Mutating a nanobody against a molybdopterin synthase sulfur carrier subunit

The starting design is a nanobody that sits with its CDR2 and CDR3 loops against the molybdopterin synthase sulfur carrier subunit from Actinomycetes. All structures and binding outcomes here come from computer models, and none has been measured.

Target sequence: MKTVQTTETAVVTLTVRYFAAAKAAAGTAEEQLEVPAGATIDEALAAARSRHDTEFARVLERCSFLLDEVAVRDKSQVVHEGATLDVLPPFAGG

Starting nanobody: QVQLQESGGGLVQAGGSLRLSCAASGRTFRLIYMGWFRKAPGKEREFVAAIWVHGSLTYYADSVKGRFAFSRDNAKNTVYLQMNSLKPEDTAVYYCVATEKFTRRLGRESVWDYWGQGTQVTVSS

Predicted structure:
Amino acid sequence: MKTVQTTETAVVTLTVRYFAAAKAAAGTAEEQLEVPAGATIDEALAAARSRHDTEFARVLERCSFLLDEVAVRDKSQVVHEGATLDVLPPFAGG
Amino acid sequence: QVQLQESGGGLVQAGGSLRLSCAASGRTFRLIYMGWFRKAPGKEREFVAAIWVHGSLTYYADSVKGRFAFSRDNAKNTVYLQMNSLKPEDTAVYYCVATEKFTRRLGRESVWDYWGQGTQVTVSS
């Protein structure tokens, strides 16, 4: 008999909501994003960027964020299962 | 369309250290994980370590945890496996691997889309 070693990751699912210019750039108002447990907001944003094009990346650079409706001051915060991350471009009338 | 090039293998005495490198080239923007598998004589290939490319999260087989440290250099599209406290049972061909799949099952060979040629690590007693 052989013992098979497997390694599994724990996964966190968050909802990313896009507003205004970010919604236009993302092509959707929201999406589900799966990341490994322990991922930070910065890392979740990097994962979101990889699913979209260059214009989305450009818009994202100018955005601020809410995590569960609380302003994000430190993107090194770890995201939790079921979190909502709001992506808010600067208010510019556009 | 991703090529993986390993380096750093060699001969080392038990208790010693080696550092493996793997450079990824080509269309790397879709990669999700990079990792290492190894093949010892008479054994099936086994998972060693993996890293999530969008962050610093790393995963290790139980047999190497605490002895091996996996890291990534974003600027060079390169990952490193620092192997310390090496044992004769670590003797194997080490393969750099990469995948475009988000998966919970990093230990499964079929998950990994790209494989390097392998680099020999030999640990003498």

Residues are numbered sequentially along each chain, without an antibody numbering scheme. In CDR2, W52 lies against target V35, P36, A39 and E43, with L57 beside it. H54 and S56 meet the target helix carrying E43, A46 and A47, and Y59 touches target T9. In CDR3, F102 covers the target strand residues V11, E34, V35 and P36. T103, R104 and L106 make backbone hydrogen bonds with the target loop from T7 to T9, while R105 forms a salt bridge with target E8. Framework residue F47 rests on target T7.

Each variant adds mutations to the reference, the best design so far, and is compared with it.

1. What happens with L57V in CDR2 and L106F in CDR3? Result: Computed binding goes down. In the reference, L57 lies against target P36, G38 and A39, and L106 holds target T7 and T9. The variant has no reliable pose, so its contacts are unknown. Valine may be too short or phenylalanine too bulky, but the two effects cannot be separated.

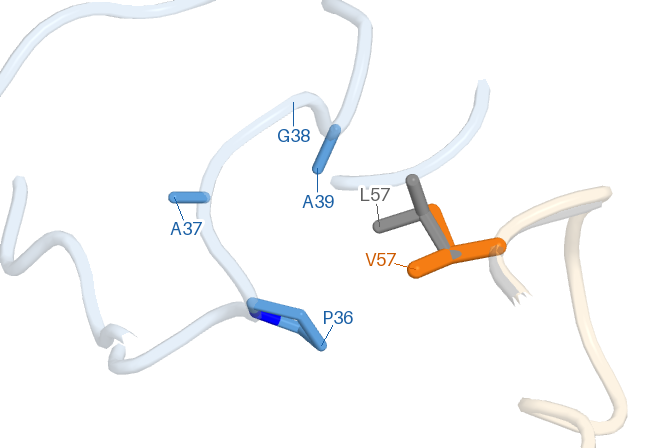
L57V, overlaid on the earlier pose near target P36 to A39, with the old side chain gray, the new one orange and target residues blue. Each close-up shows one of several predicted models, with close polar atoms joined by dashes; the description keeps to bonds found in a majority of the models.

2. How does the nanobody fare with W52V in CDR2 and L106Q in CDR3? Result: It is predicted to bind worse, and the model cannot place it confidently. Valine probably cannot cover the stretch from target V35 to E43 that the broad tryptophan ring spans. Putting a polar glutamine where leucine meets target T9 could also contribute.

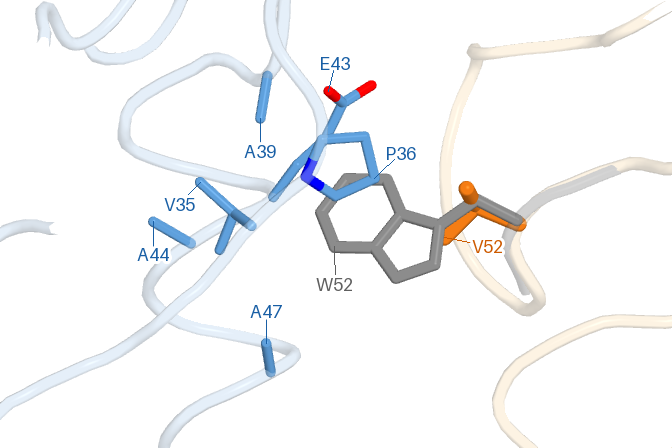
W52V, overlaid on the earlier pose near target V35, P36, A39 and E43.

3. What do G55H in CDR2 and F102L in CDR3 do? Result: The mutations are predicted to be deleterious, and the pose becomes uncertain. G55 only grazes target E43, but glycine permits tight turns that histidine may strain. Leucine may also fit the target strands differently from F102. Neither explanation is tested alone.

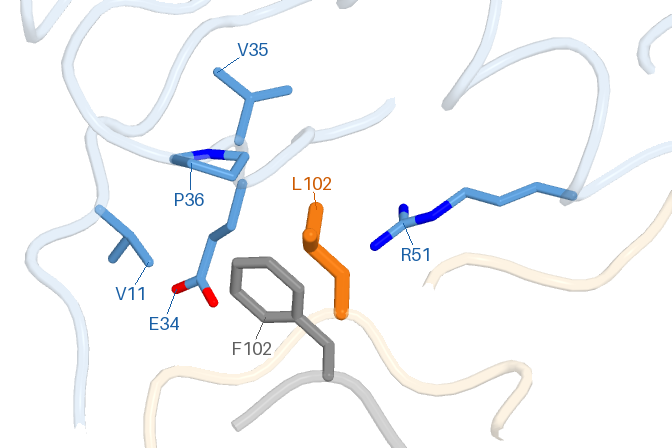
F102L beside target V11, E34, V35 and P36.

4. What is the effect of F102I and V111N, both in CDR3? Result: Computed binding goes up, and this variant becomes the reference. I102 touches target V11, E34, V35 and P36 just as phenylalanine did, so this patch does not appear to need an aromatic ring. Position 111 has no lasting contact before or after. Binder Y59 gains a hydrogen bond to target T9 while T103 loses one, and L57 leaves target A39. These exchanges do not clearly explain the gain.

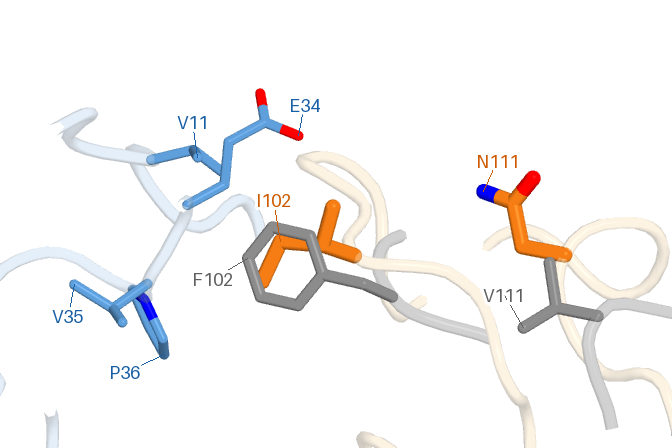
The F102I, V111N variant, with target V11, E34, V35 and P36.

5. What follows from Y59W in CDR2 and W112Y in CDR3? Result: The pair is predicted to improve binding and is carried forward. W59 keeps tyrosine's packing and hydrogen bond with target T9 and also reaches target T7 and P36, although binder I102 loses touch with P36. The larger ring plausibly helps by bridging two target segments while still offering a hydrogen-bond donor. Position 112 makes no steady contact, but an indirect effect remains possible.

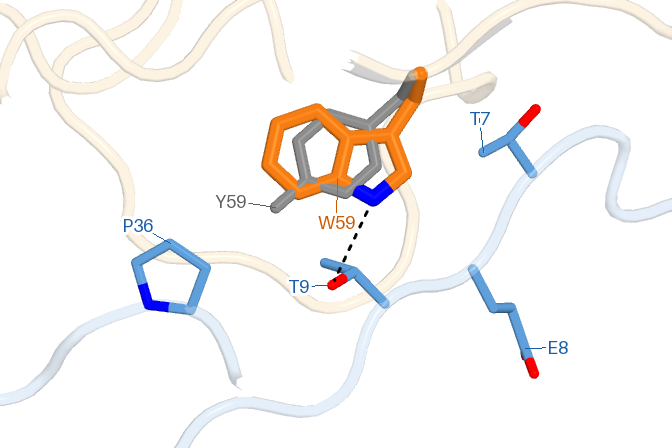
Y59W beside target T7, E8, T9 and P36.

6. How do W52Y in CDR2 and I102F in CDR3 compare with the reference? Result: The variant is predicted to bind far worse. Y52 keeps only target P36, giving up V35, A39 and E43. F102 restores its contact with target P36, and L57 regains target A39. The lost coverage at 52 is the likelier cause, though the return to phenylalanine may add to it.

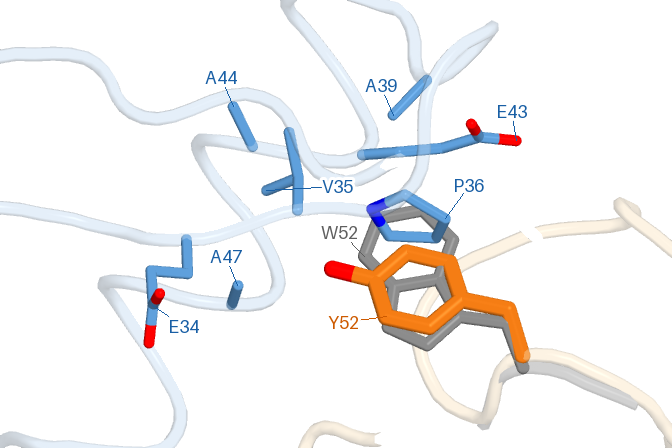
W52Y beside target V35, P36, A39 and E43.

7. What happens with H54V in CDR2 and L106N in CDR3? Result: Computed binding goes down sharply. V54 still lies on target A46 and A47 but cannot make the hydrogen bond that H54 forms with target S50 in the reference. N106 merely brushes target T7 and T9, and the backbone hydrogen bond to T7 is gone. Weaker anchoring at both ends of the site probably explains the drop.

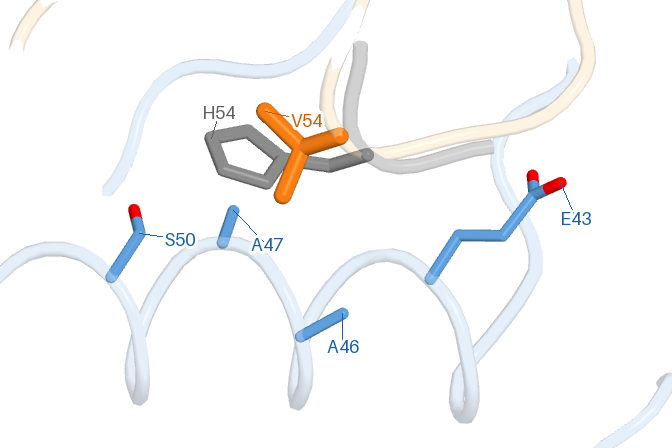
H54V beside target E43, A46, A47 and S50.

8. What do W52S in CDR2 and L106M in CDR3 do? Result: They are predicted to impair binding greatly. S52 forms a hydrogen bond with target E43 but loses all of tryptophan's packing. M106 keeps hold of target T7 and lets go of T9. The nanobody shifts: H54 leaves the helix, binder F29 meets target D53 and T54, and binder R30 meets target S50. These new contacts seem a poor substitute for the buried ring.

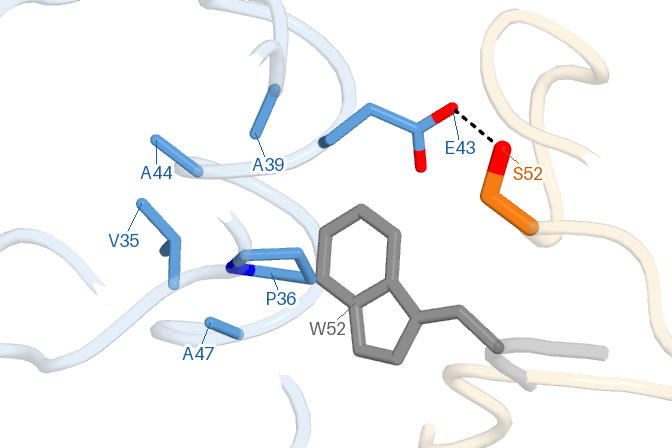
W52S beside target V35, P36, A39 and E43.

9. What is the effect of S56D and W59L, both in CDR2? Result: The pair is predicted to be strongly deleterious, and no dependable pose emerges. S56 hydrogen-bonds to target E43 through both backbone and side chain, and an aspartate there would probably repel that glutamate. Leucine at 59 lacks tryptophan's breadth and its donor for target T9.

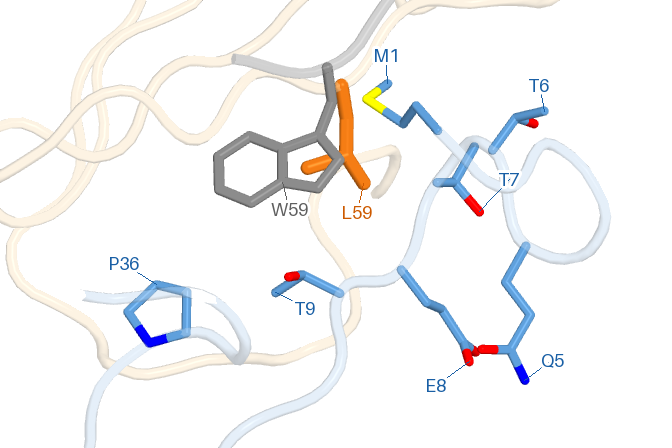
W59L beside target T7, E8, T9 and P36.

10. How does the nanobody fare with L57F and W59Y, both in CDR2? Result: It is predicted to bind much worse, and its pose moves. F57 keeps target P36 and G38 and adds K2, A37 and A39. Y59 lies on target V4 and T9, without tryptophan's hydrogen bond or its reach to T7 and P36. Binder T58, K65 and R104 newly engage target V4, Q5 and E34, respectively. However, S56 loses its backbone bond to target E43, and I102 leaves target V11. The added contacts apparently do not repay the disruption of the original ones.

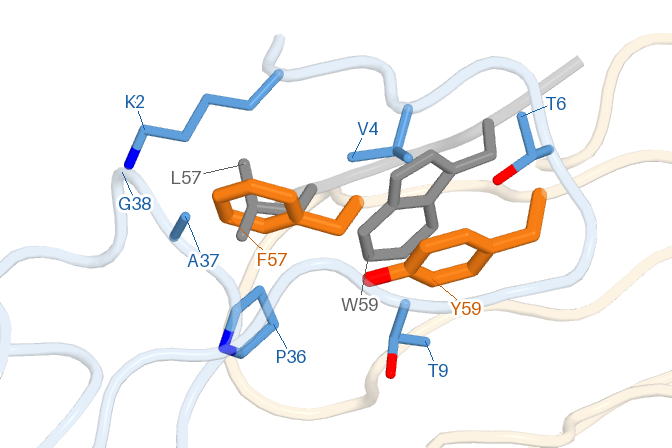
L57F and W59Y, with target K2, V4, T9, P36, A37 and G38.

11. What follows from W59Q in CDR2 and G107Q in CDR3? Result: Computed binding goes down steeply, and the model finds no convincing placement. Glutamine can donate a hydrogen bond but offers no flat ring for target T7, T9 and P36. G107 just skims target T6 and T7, so a side chain there might crowd the loop.

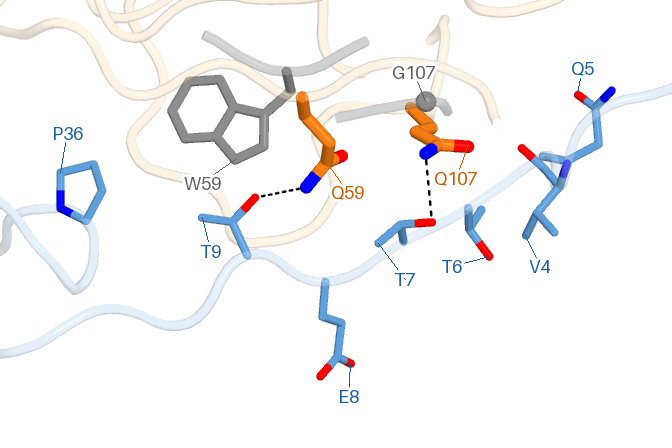
W59Q and G107Q, with target T6, T7, T9 and P36.

12. What happens with T28I and M34V, both in CDR1? Result: The mutations are predicted to be beneficial and join the reference. Neither position contacts the target steadily before or after, and the only interface change is that W59 loses target T7. The contacts do not explain the gain, which might reflect how the nanobody supports its loops.

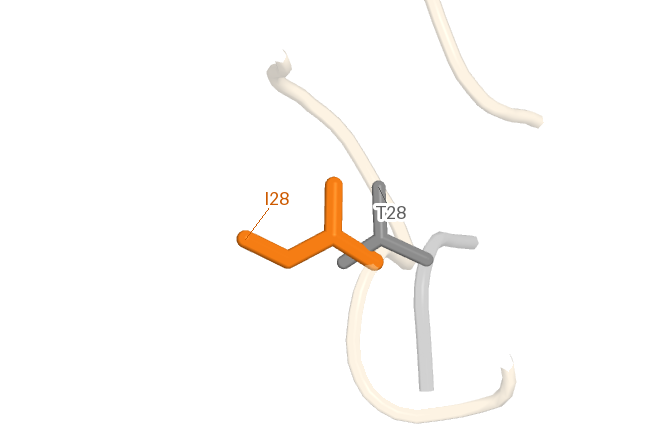
T28I, with no target residue close enough to be drawn.

13. What do K101V and L106R, both in CDR3, do? Result: The variant is predicted to bind better and becomes the reference. Leucine had packing with target T9 and a backbone bond to T7. R106 instead hydrogen-bonds to the backbone of target T7, T9 and A10 and to the T9 side chain. Arginine's length and multiple donors plausibly suit this loop, although K101V, with no steady contact, may contribute. Binder W59 regains target T7 and engages T9 by hydrogen bonding rather than packing, and I102 regains target P36. R104 loses target V11 and its backbone bond to T9.

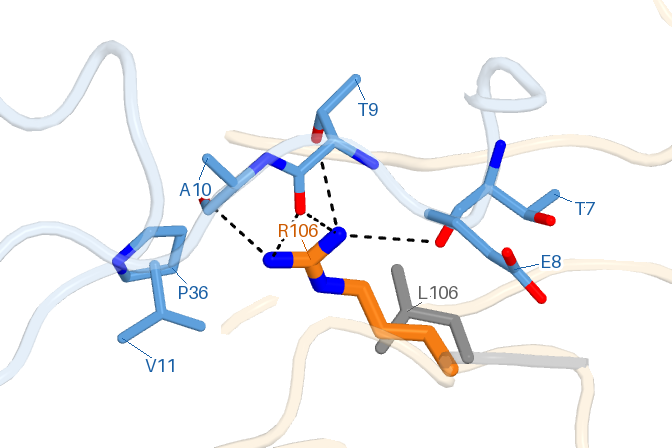
L106R beside target T7, E8, T9 and A10.

14. What is the effect of W52Y and W59Y, both in CDR2? Result: Together they are predicted to impair binding severely, leaving the pose unresolved. Both tryptophans touch target P36 in the reference. Each tyrosine covered less of the target in earlier models, so shrinking both rings probably leaves this region poorly enclosed.

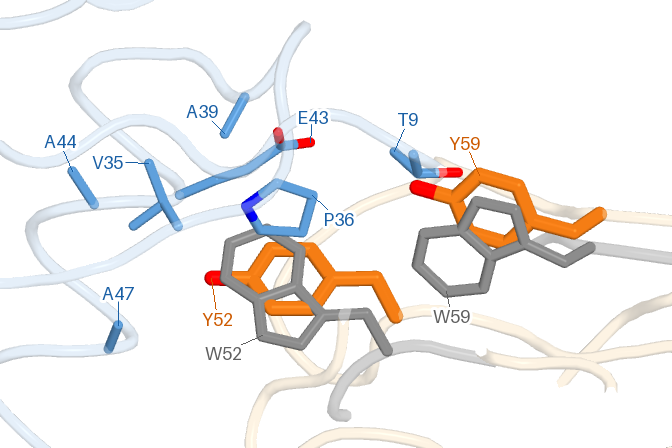
W52Y and W59Y, with target T9, V35, P36, A39 and E43.

15. How do W52Y and L57F, both in CDR2, compare with the reference? Result: Computed binding goes down by a wide margin, without a trustworthy pose. W52 and L57 are neighbors over target P36, and enlarging one does not appear to make up for shrinking the other. Both mutations also fared badly with other partners, in variants 6 and 10.

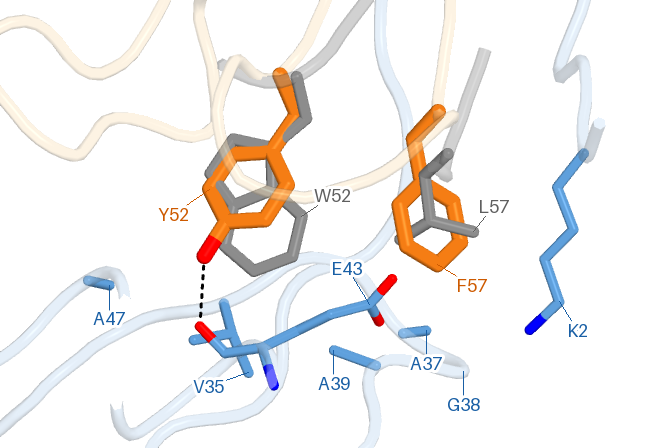
L57F and W52Y, with target V35, A37, G38, A39 and E43.

16. What follows from I102H and R104N, both in CDR3? Result: The variant is predicted to bind worse. H102 packs against target E34 and hydrogen-bonds to its backbone but abandons V11, V35 and P36. N104 touches target A10, whereas arginine lay against E8. Binder R106 gains a backbone-to-backbone bond with target T7 and loses its bond to A10. Uncovering the nonpolar patch probably costs more than histidine's bond returns, and losing a positive charge near target E8 may also matter.

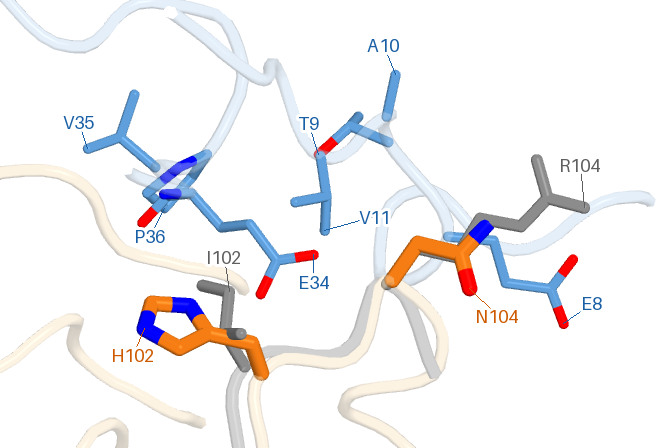
R104N and I102H, with target E8, A10, V11, E34, V35 and P36.

The best design overall is variant 13, carrying T28I, M34V, Y59W, K101V, F102I, L106R, V111N and W112Y. It has a confidently modeled interface and is predicted to bind far better than the start.

Final nanobody: QVQLQESGGGLVQAGGSLRLSCAASGRIFRLIYVGWFRKAPGKEREFVAAIWVHGSLTWYADSVKGRFAFSRDNAKNTVYLQMNSLKPEDTAVYYCVATEVITRRRGRESNYDYWGQGTQVTVSS

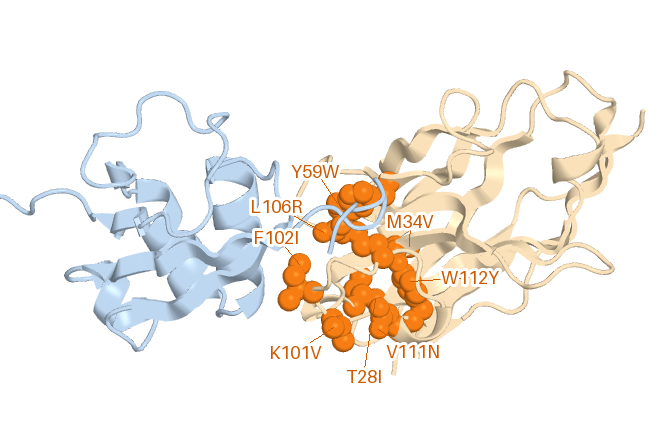
The final complex, with the target pale blue, the binder pale orange and the side chains that differ from the start as orange spheres.

The predictions favor a binder that surrounds target P36 with nonpolar side chains: tryptophan at 52 and 59, leucine at 57, and isoleucine at 102 extending to target V11 and V35. On the helix side, they favor H54 and S56 as hydrogen-bond partners for target S50 and E43. Along the target loop from T7 to A10, they favor the long, donor-rich R106, with R104 and R105 beside target E8 and F47 against T7.

The predictions disfavor smaller side chains at 52 or 59, valine or phenylalanine at 57, an acid facing target E43, histidine at 102, and replacing the glycines at 55 and 107. Because every mutation comes paired with another, these preferences are inferences. The case is strongest for keeping W52, since every variant that replaces it is predicted to bind worse.